User: The target is a YokE-like PH domain-containing protein from Bacillota.

Target sequence: MLNLEKVKEELNKRNFSYKNNIVPGHSTYKVKWILPAGPVIVIASERATSYLFGFDEKGIHVFPVEGNWNILDCCLIEWKNITKFEMKKGILLENTMNITTNEMKVSLKINKMVAGNPWVKENIKELEELNYYKK

Starting nanobody, numbered sequentially like the target: QVQLQESGGGLVQAGGSLRLSCAASGSTLSNYAMGWYRQAPGKEREFVAGIDNDGDTEYADSVKGRFTISRDNDTVYLQMNSLKPEDTAVYYCAADIYSNRRSLKPITYWGQGTQVTVSS

Folding the sequences together gives this model.
Amino acid sequence: MLNLEKVKEELNKRNFSYKNNIVPGHSTYKVKWILPAGPVIVIASERATSYLFGFDEKGIHVFPVEGNWNILDCCLIEWKNITKFEMKKGILLENTMNITTNEMKVSLKINKMVAGNPWVKENIKELEELNYYKK
Amino acid sequence: QVQLQESGGGLVQAGGSLRLSCAASGSTLSNYAMGWYRQAPGKEREFVAGIDNDGDTEYADSVKGRFTISRDNDTVYLQMNSLKPEDTAVYYCAADIYSNRRSLKPITYWGQGTQVTVSS
Repeated sequence: MLNLEKVKEELNKRNFSYKNNIVPGHSTYKVKWILPAGPVIVIASERATSYLFGFDEKGIHVFPVEGNWNILDCCLIEWKNITKFEMKKGILLENTMNITTNEMKVSLKINKMVAGNPWVKENIKELEELNYYKK
Repeated sequence: QVQLQESGGGLVQAGGSLRLSCAASGSTLSNYAMGWYRQAPGKEREFVAGIDNDGDTEYADSVKGRFTISRDNDTVYLQMNSLKPEDTAVYYCAADIYSNRRSLKPITYWGQGTQVTVSS
């Protein structure tokens, strides 16, 4: 079950400072994360299709999530390497986030709300005001 | 389980108005959105309008300014004004619900549809 206090605690351990800048999301396909240094290795027994995405001045921090909200190792997609970032309005409960770099093009679903977690909607509104920290 | 019951469709002349209703019943409805899709003959089903349980709304560009979605508890209404022949379609009520404790993927429930026909 998703819980903001647990999210804050786990992400602080990973040197990500919470300032209403986390949104949950998911994929409809198995994403292959590729950074300039090469493919990203996710240390897990199976590929996650759920995520927490953190936004800050450095870029987009990707936290795959599996099982009972077990947060996996992060990758950081730096703004300097993003050639296109787009947050499209989706249907009913989702937006679509498109990220393009020289190495990859990924499309993800961003949850506008999650049961028992009103902070999700608040964070989306705040991130929209800050243009998701995009430089 | 969620059941959706639509009403309010019919035949109307271009420029006219119709009001669609959709009542949701069944399991406890929390953290959900409801809305309308439509499907014209030979076309794919397309999004029309949606509203969540906080009252936030979204509209397809083709209906903005003409259609208004609203909600009273678990009943959703679509006021359709300035209707055009291209609005002719079967209108489907839909509800997206987070079905359990761990899933970020919602489950979509559909109504049976109601015919809207706009004559020129």

Every structure and binding effect here is a computed prediction, not a measurement.

What does D56W + Y98W + R101Y do?

Reply: It ranks lower than the start, and the model finds no reliable pose. Binder Asp56 had a salt bridge to target Lys121, while Tyr98 hydrogen-bonded to the target's Asn111 and Met113 backbone. Losing either could matter; binder Arg101 had no lasting contact.

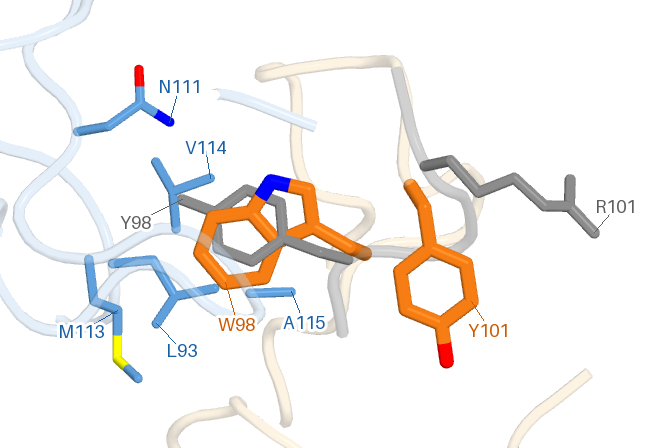
Y98W and R101Y near target Leu93, Asn111 and Met113, with old side chains gray, new ones orange and target residues blue. Dashes in these pictures mark polar contacts in a single prediction; the discussion ignores those that don't recur across predictions.

User: And A33P + E58N?

Reply: The calculation disfavors it, leaving the pose uncertain. Binder Ala33 rested on target Leu92 and Leu93, and Glu58 paired with target Lys112. Proline may distort CDR1, and asparagine cannot form that salt bridge.

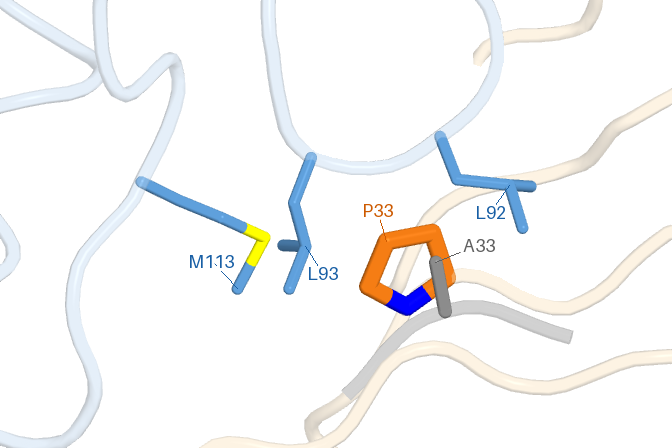
A33P beside target Leu92, Leu93 and Met113.

User: What about N53W + N100W?

Reply: This mutant ranks far higher and becomes the current lead. In CDR2, Asn53 only grazed target Met113, whereas Trp53 covers Leu93, Met113, Val114 and Ala115, a nonpolar patch suited to a broad ring. Binder Trp100 makes no consistent contact here, so Trp53 is the likelier contributor, though neither is tested alone.

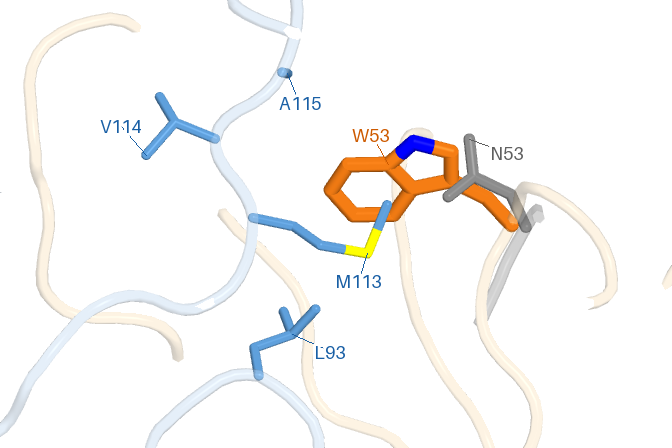
N53W with target Leu93, Met113, Val114 and Ala115.

User: How does G50D + I97T + L104F fare?

Reply: It is predicted to strengthen binding and takes over as the current lead. Binder Asp50 adds a salt bridge to target Lys89. In CDR3, Phe104 gives up leucine's contacts with target His26 and Val114 but reaches Leu2, Gly25, Ser50 and Tyr51, keeping Pro24 and Trp69. Binder Thr97, like isoleucine, just brushes target Leu93. The new charge pair and wider packing may both help.

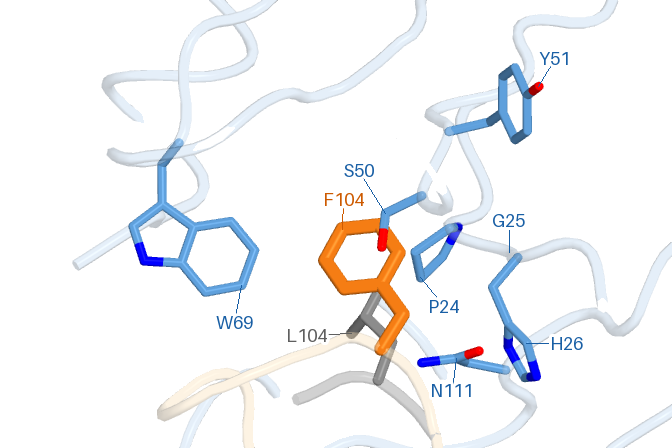
L104F among target Pro24, Gly25, Ser50, Tyr51 and Trp69.

User: What happens with W53N + Y98I?

Reply: It ranks below the current lead. Binder Asn53 retains only target Met113, while Ile98 preserves tyrosine's contacts with target Leu93, Asn111, Val114 and Ala115. That points to the missing tryptophan as the likely cost.

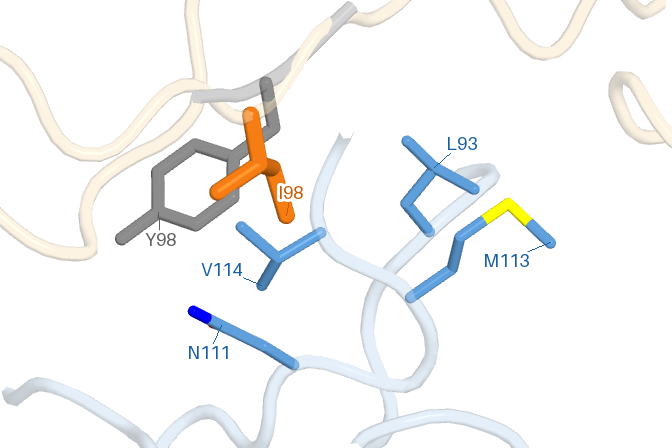
Y98I near target Leu93, Asn111 and Val114.

User: And G35S + Y98L?

Reply: By the model, it is much less likely to bind. Binder Ser35 presses more closely on target Leu92, but Leu98 loses target Leu93. The binder also loses Tyr37's hydrogen bond to the Leu92 backbone and the Phe47 and Asp50 contacts with target Lys89, suggesting a shift against this loop.

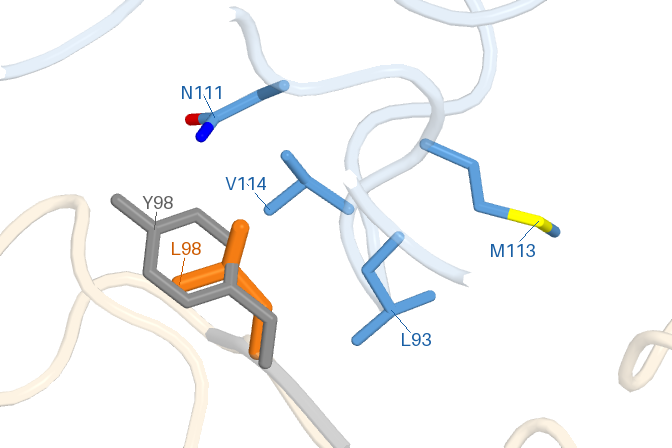
Y98L near target Leu93, Asn111 and Val114.

User: What does D56E + A94Y give?

Reply: A far lower rank, with no dependable pose. Binder Asp56 bridged target Lys121 and Lys125, and Ala94 lightly touched target Leu92. Glutamate keeps the charge, so its extra length or tyrosine's bulk may be responsible.

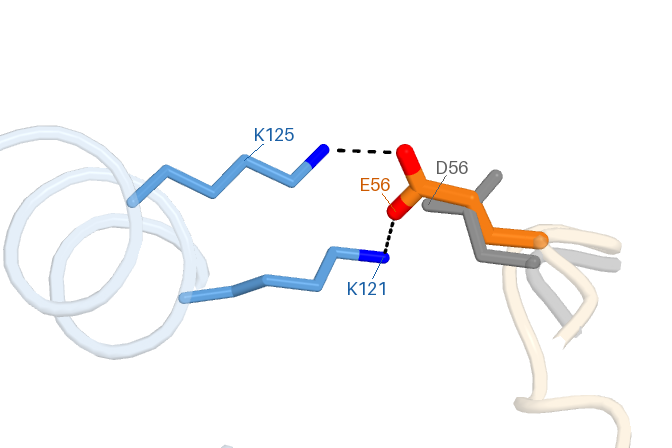
D56E with target Lys121 and Lys125.

User: How about G35E + R101Q?

Reply: It is predicted to destabilize the complex greatly. Binder Glu35 brings a charge beside the nonpolar target Ile91 and Leu92, plausibly a poor match. Gln101 loses arginine's faint contacts with target Met1 and Trp69, and binder Trp100 leaves target Leu2 and Pro24.

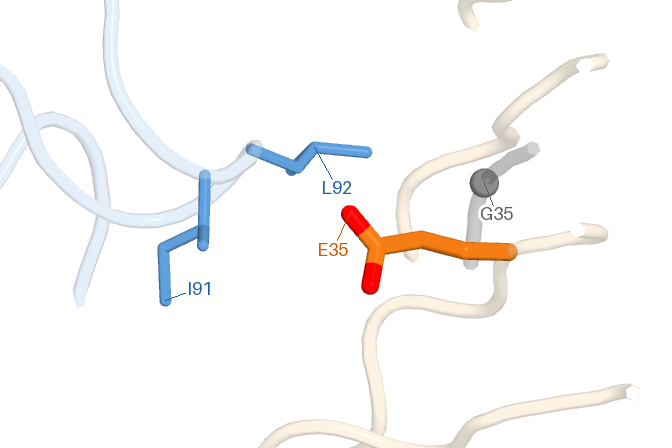
G35E beside target Ile91 and Leu92.

User: And W53G + D96I?

Reply: The calculation strongly disfavors it and cannot place it with confidence. Glycine removes the binder's ring from the patch around target Met113, while Ile96 puts a branched side chain where aspartate met target Leu92 and Leu93. Either could unseat the nanobody.

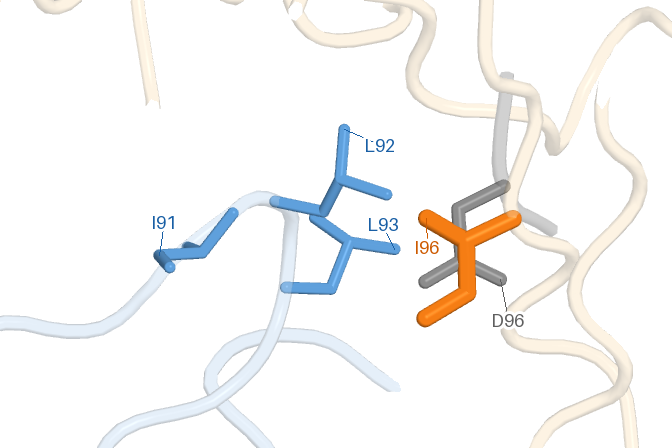
D96I near target Ile91, Leu92 and Leu93.

User: What comes of D56K + F104V?

Reply: Predicted binding weakens sharply. Binder Lys56 loses both salt bridges, and target Lys121 and Lys125 would be expected to repel it. Binder Val104 packs only against target Pro24 and Trp69, apparently too small to fill phenylalanine's space.

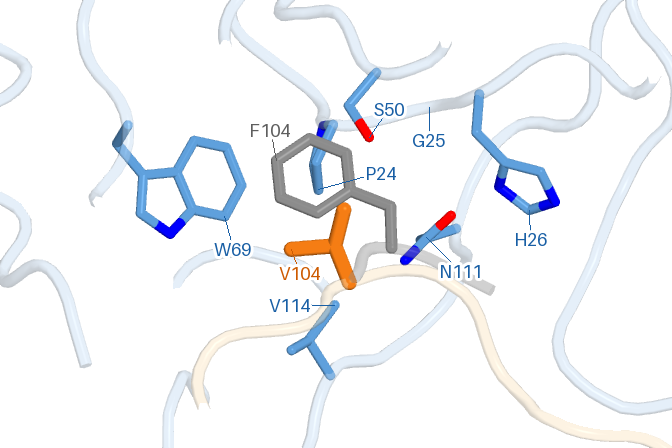
F104V with target Pro24, Gly25, Ser50 and Trp69.

User: What about A33L + D56Q + D96L?

Reply: It ranks far lower, and no convincing pose emerges. Binder positions 33 and 96 both lay against target Leu93, where two added leucines might crowd each other. Gln56 also removes the charge that paired with the target's lysines.

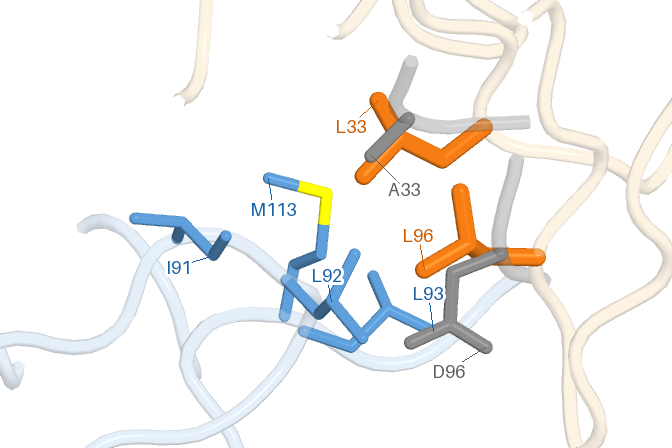
D96L and A33L around target Leu92 and Leu93.

User: And A33P + A94Q?

Reply: This pair is heavily disfavored, its pose unresolved. The binder's alanines touched target Leu93 and, faintly, Leu92, so a rigid proline or longer polar glutamine may fit badly there.

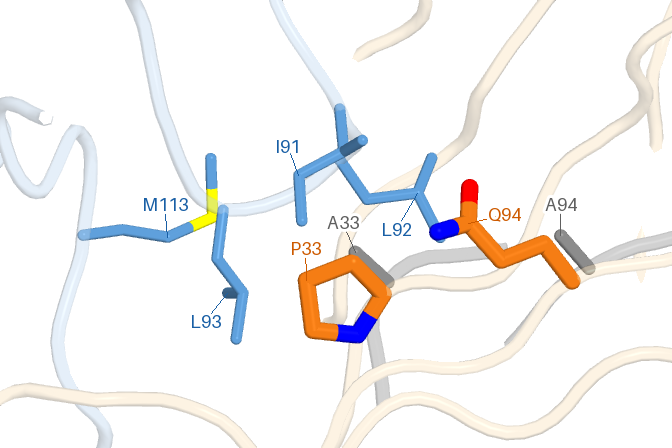
A33P and A94Q near target Ile91, Leu92 and Leu93.

User: How does A33F + P106Y do?

Reply: The model makes binding much less likely and offers no trustworthy pose. Phenylalanine may be too large where binder Ala33 met target Leu93. Replacing binder Pro106, which lay against target His26 and Glu94, could also reshape CDR3.

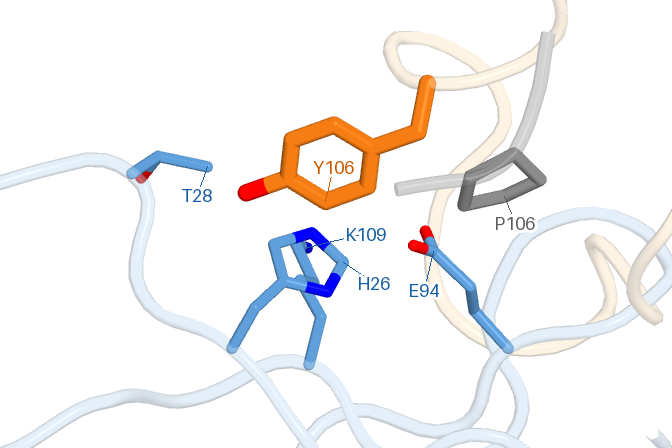
P106Y laid onto the current lead's pose, near target His26 and Glu94.

User: What does T97A + S103K do?

Reply: The rank is about unchanged, so the current lead stays. Binder Ala97 gives up a marginal touch on target Leu93. Where serine skimmed target Trp69, Lys103 lies along Ser50, Val65 and Trp69 and hydrogen-bonds to the Gly67 backbone. Binder Trp100 loses target Pro24 and Val114, however, so gains and losses may cancel.

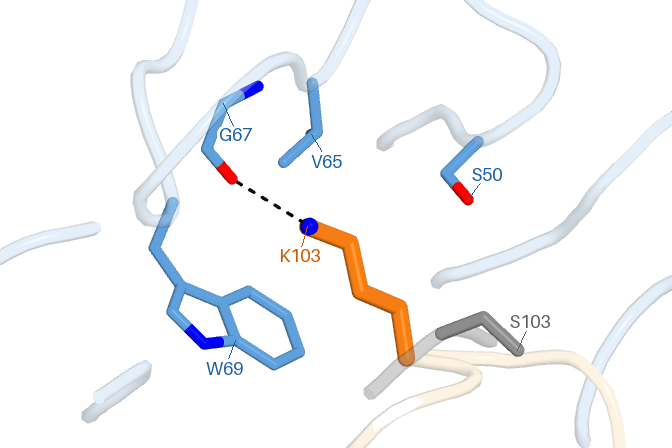
S103K with target Ser50, Val65, Gly67 and Trp69.

User: And D96E + Y98I?

Reply: The calculation strongly favors it, making it the current lead. Binder Glu96 keeps aspartate's packing on target Leu92 and Leu93 and adds a hydrogen bond to the Leu93 backbone, despite the like charge of target Glu94 nearby. Ile98 retains tyrosine's contacts, and binder Trp100 gains a hydrogen bond to target Asn111. Glutamate's longer reach plausibly helps, but the swaps are not separated.

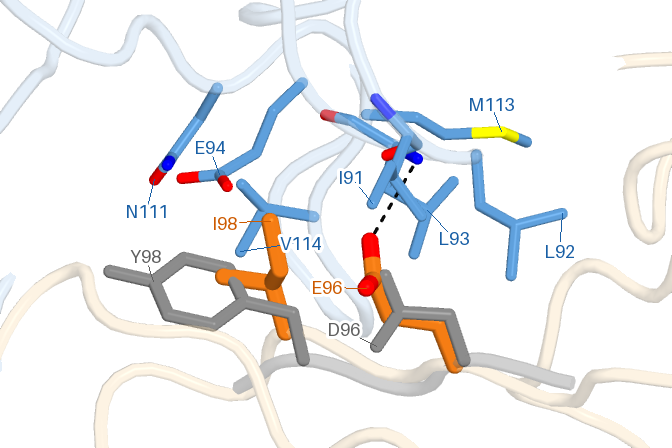
Y98I and D96E with target Leu92, Leu93, Glu94 and Asn111.

User: What about D52S + F104L?

Reply: It is predicted to weaken binding. Binder Ser52 still touches target Met113 but loses the salt bridge to Lys121. Binder Leu104 keeps its backbone hydrogen bond to target Asn111, yet its packing shrinks to Ser50 and Trp69. Both losses probably count.

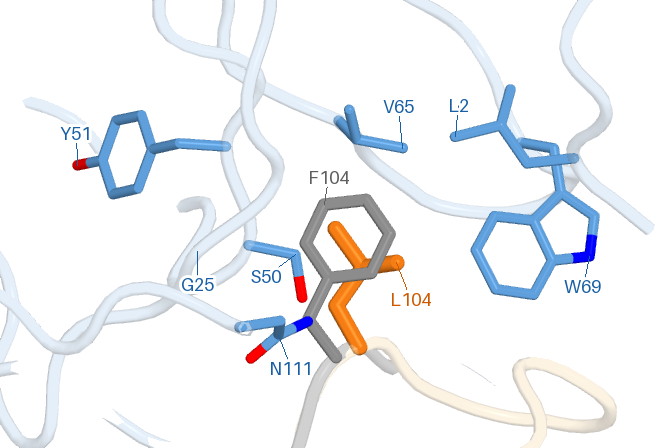
F104L with target Leu2, Ser50, Tyr51, Val65 and Trp69.

User: And A33P + F104M + P106R?

Reply: It ranks far lower, without a settled pose. Flexible methionine replaces the binder's ring near target Trp69, and arginine replaces the proline against target Glu94. A33P, beside target Leu92 and Leu93, also appears in the earlier mutants that lost their pose when proline went there, making it a suspect.

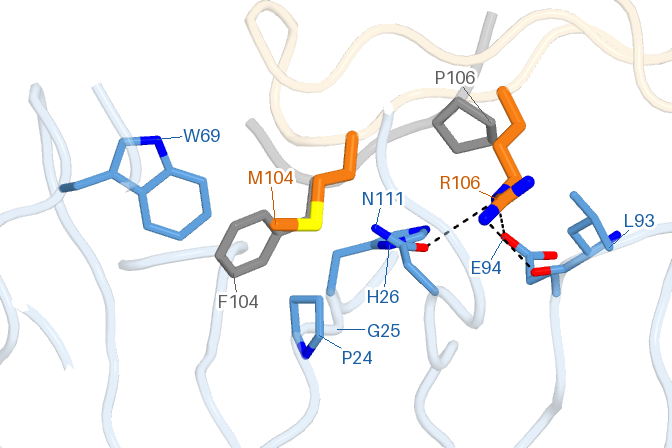
F104M and P106R near target Pro24, His26, Trp69 and Glu94.

User: Which design is best overall?

Reply: The one carrying G50D + N53W + D96E + I97T + Y98I + N100W + L104F. It ranks far above the start, with a confidently predicted interface.

Final sequence: QVQLQESGGGLVQAGGSLRLSCAASGSTLSNYAMGWYRQAPGKEREFVADIDWDGDTEYADSVKGRFTISRDNDTVYLQMNSLKPEDTAVYYCAAETISWRRSFKPITYWGQGTQVTVSS

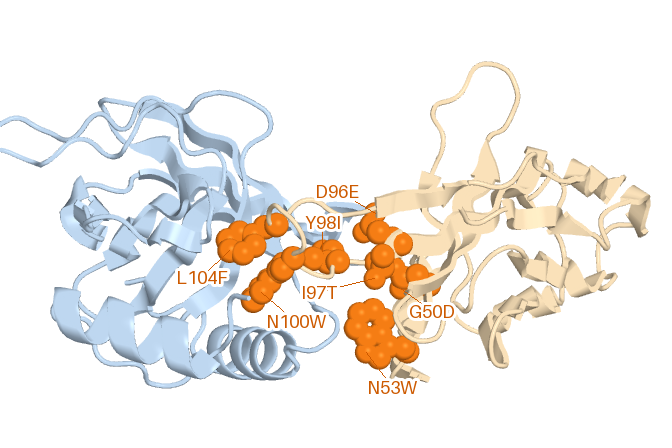
The final complex, target pale blue and binder pale orange, with side chains that differ from the start as orange spheres.

User: What does this target want from a binder?

Reply: The predictions favor large aromatic side chains on its mostly nonpolar patches. Binder Trp53 covers target Leu93 and Met113 through Ala115, and Phe104 fills the site around target Pro24, Tyr51 and Trp69. Binder Trp100, though initially without steady contacts, ends up against target Leu2, Trp69, Trp119 and Val120.

They also favor acids facing the target's lysines: binder Asp52, Asp54 and Asp56 at Lys121, with Asp56 also reaching Lys125, and Asp50 and Glu58 at Lys89. Around target Leu92 and Leu93, the preferred binder combination is small Ala33 and Gly35, hydrogen-bonding Glu96, and Ile98, whose backbone pairs with target Ala115.

The model disfavors mutants that put proline or bulk at binder position 33, enlarge Gly35 or Ala94, replace Asp52, Asp56 or Pro106, make position 96 nonpolar, or shrink Trp53 or Phe104. Since every swap comes with others, these preferences are inferences from combinations.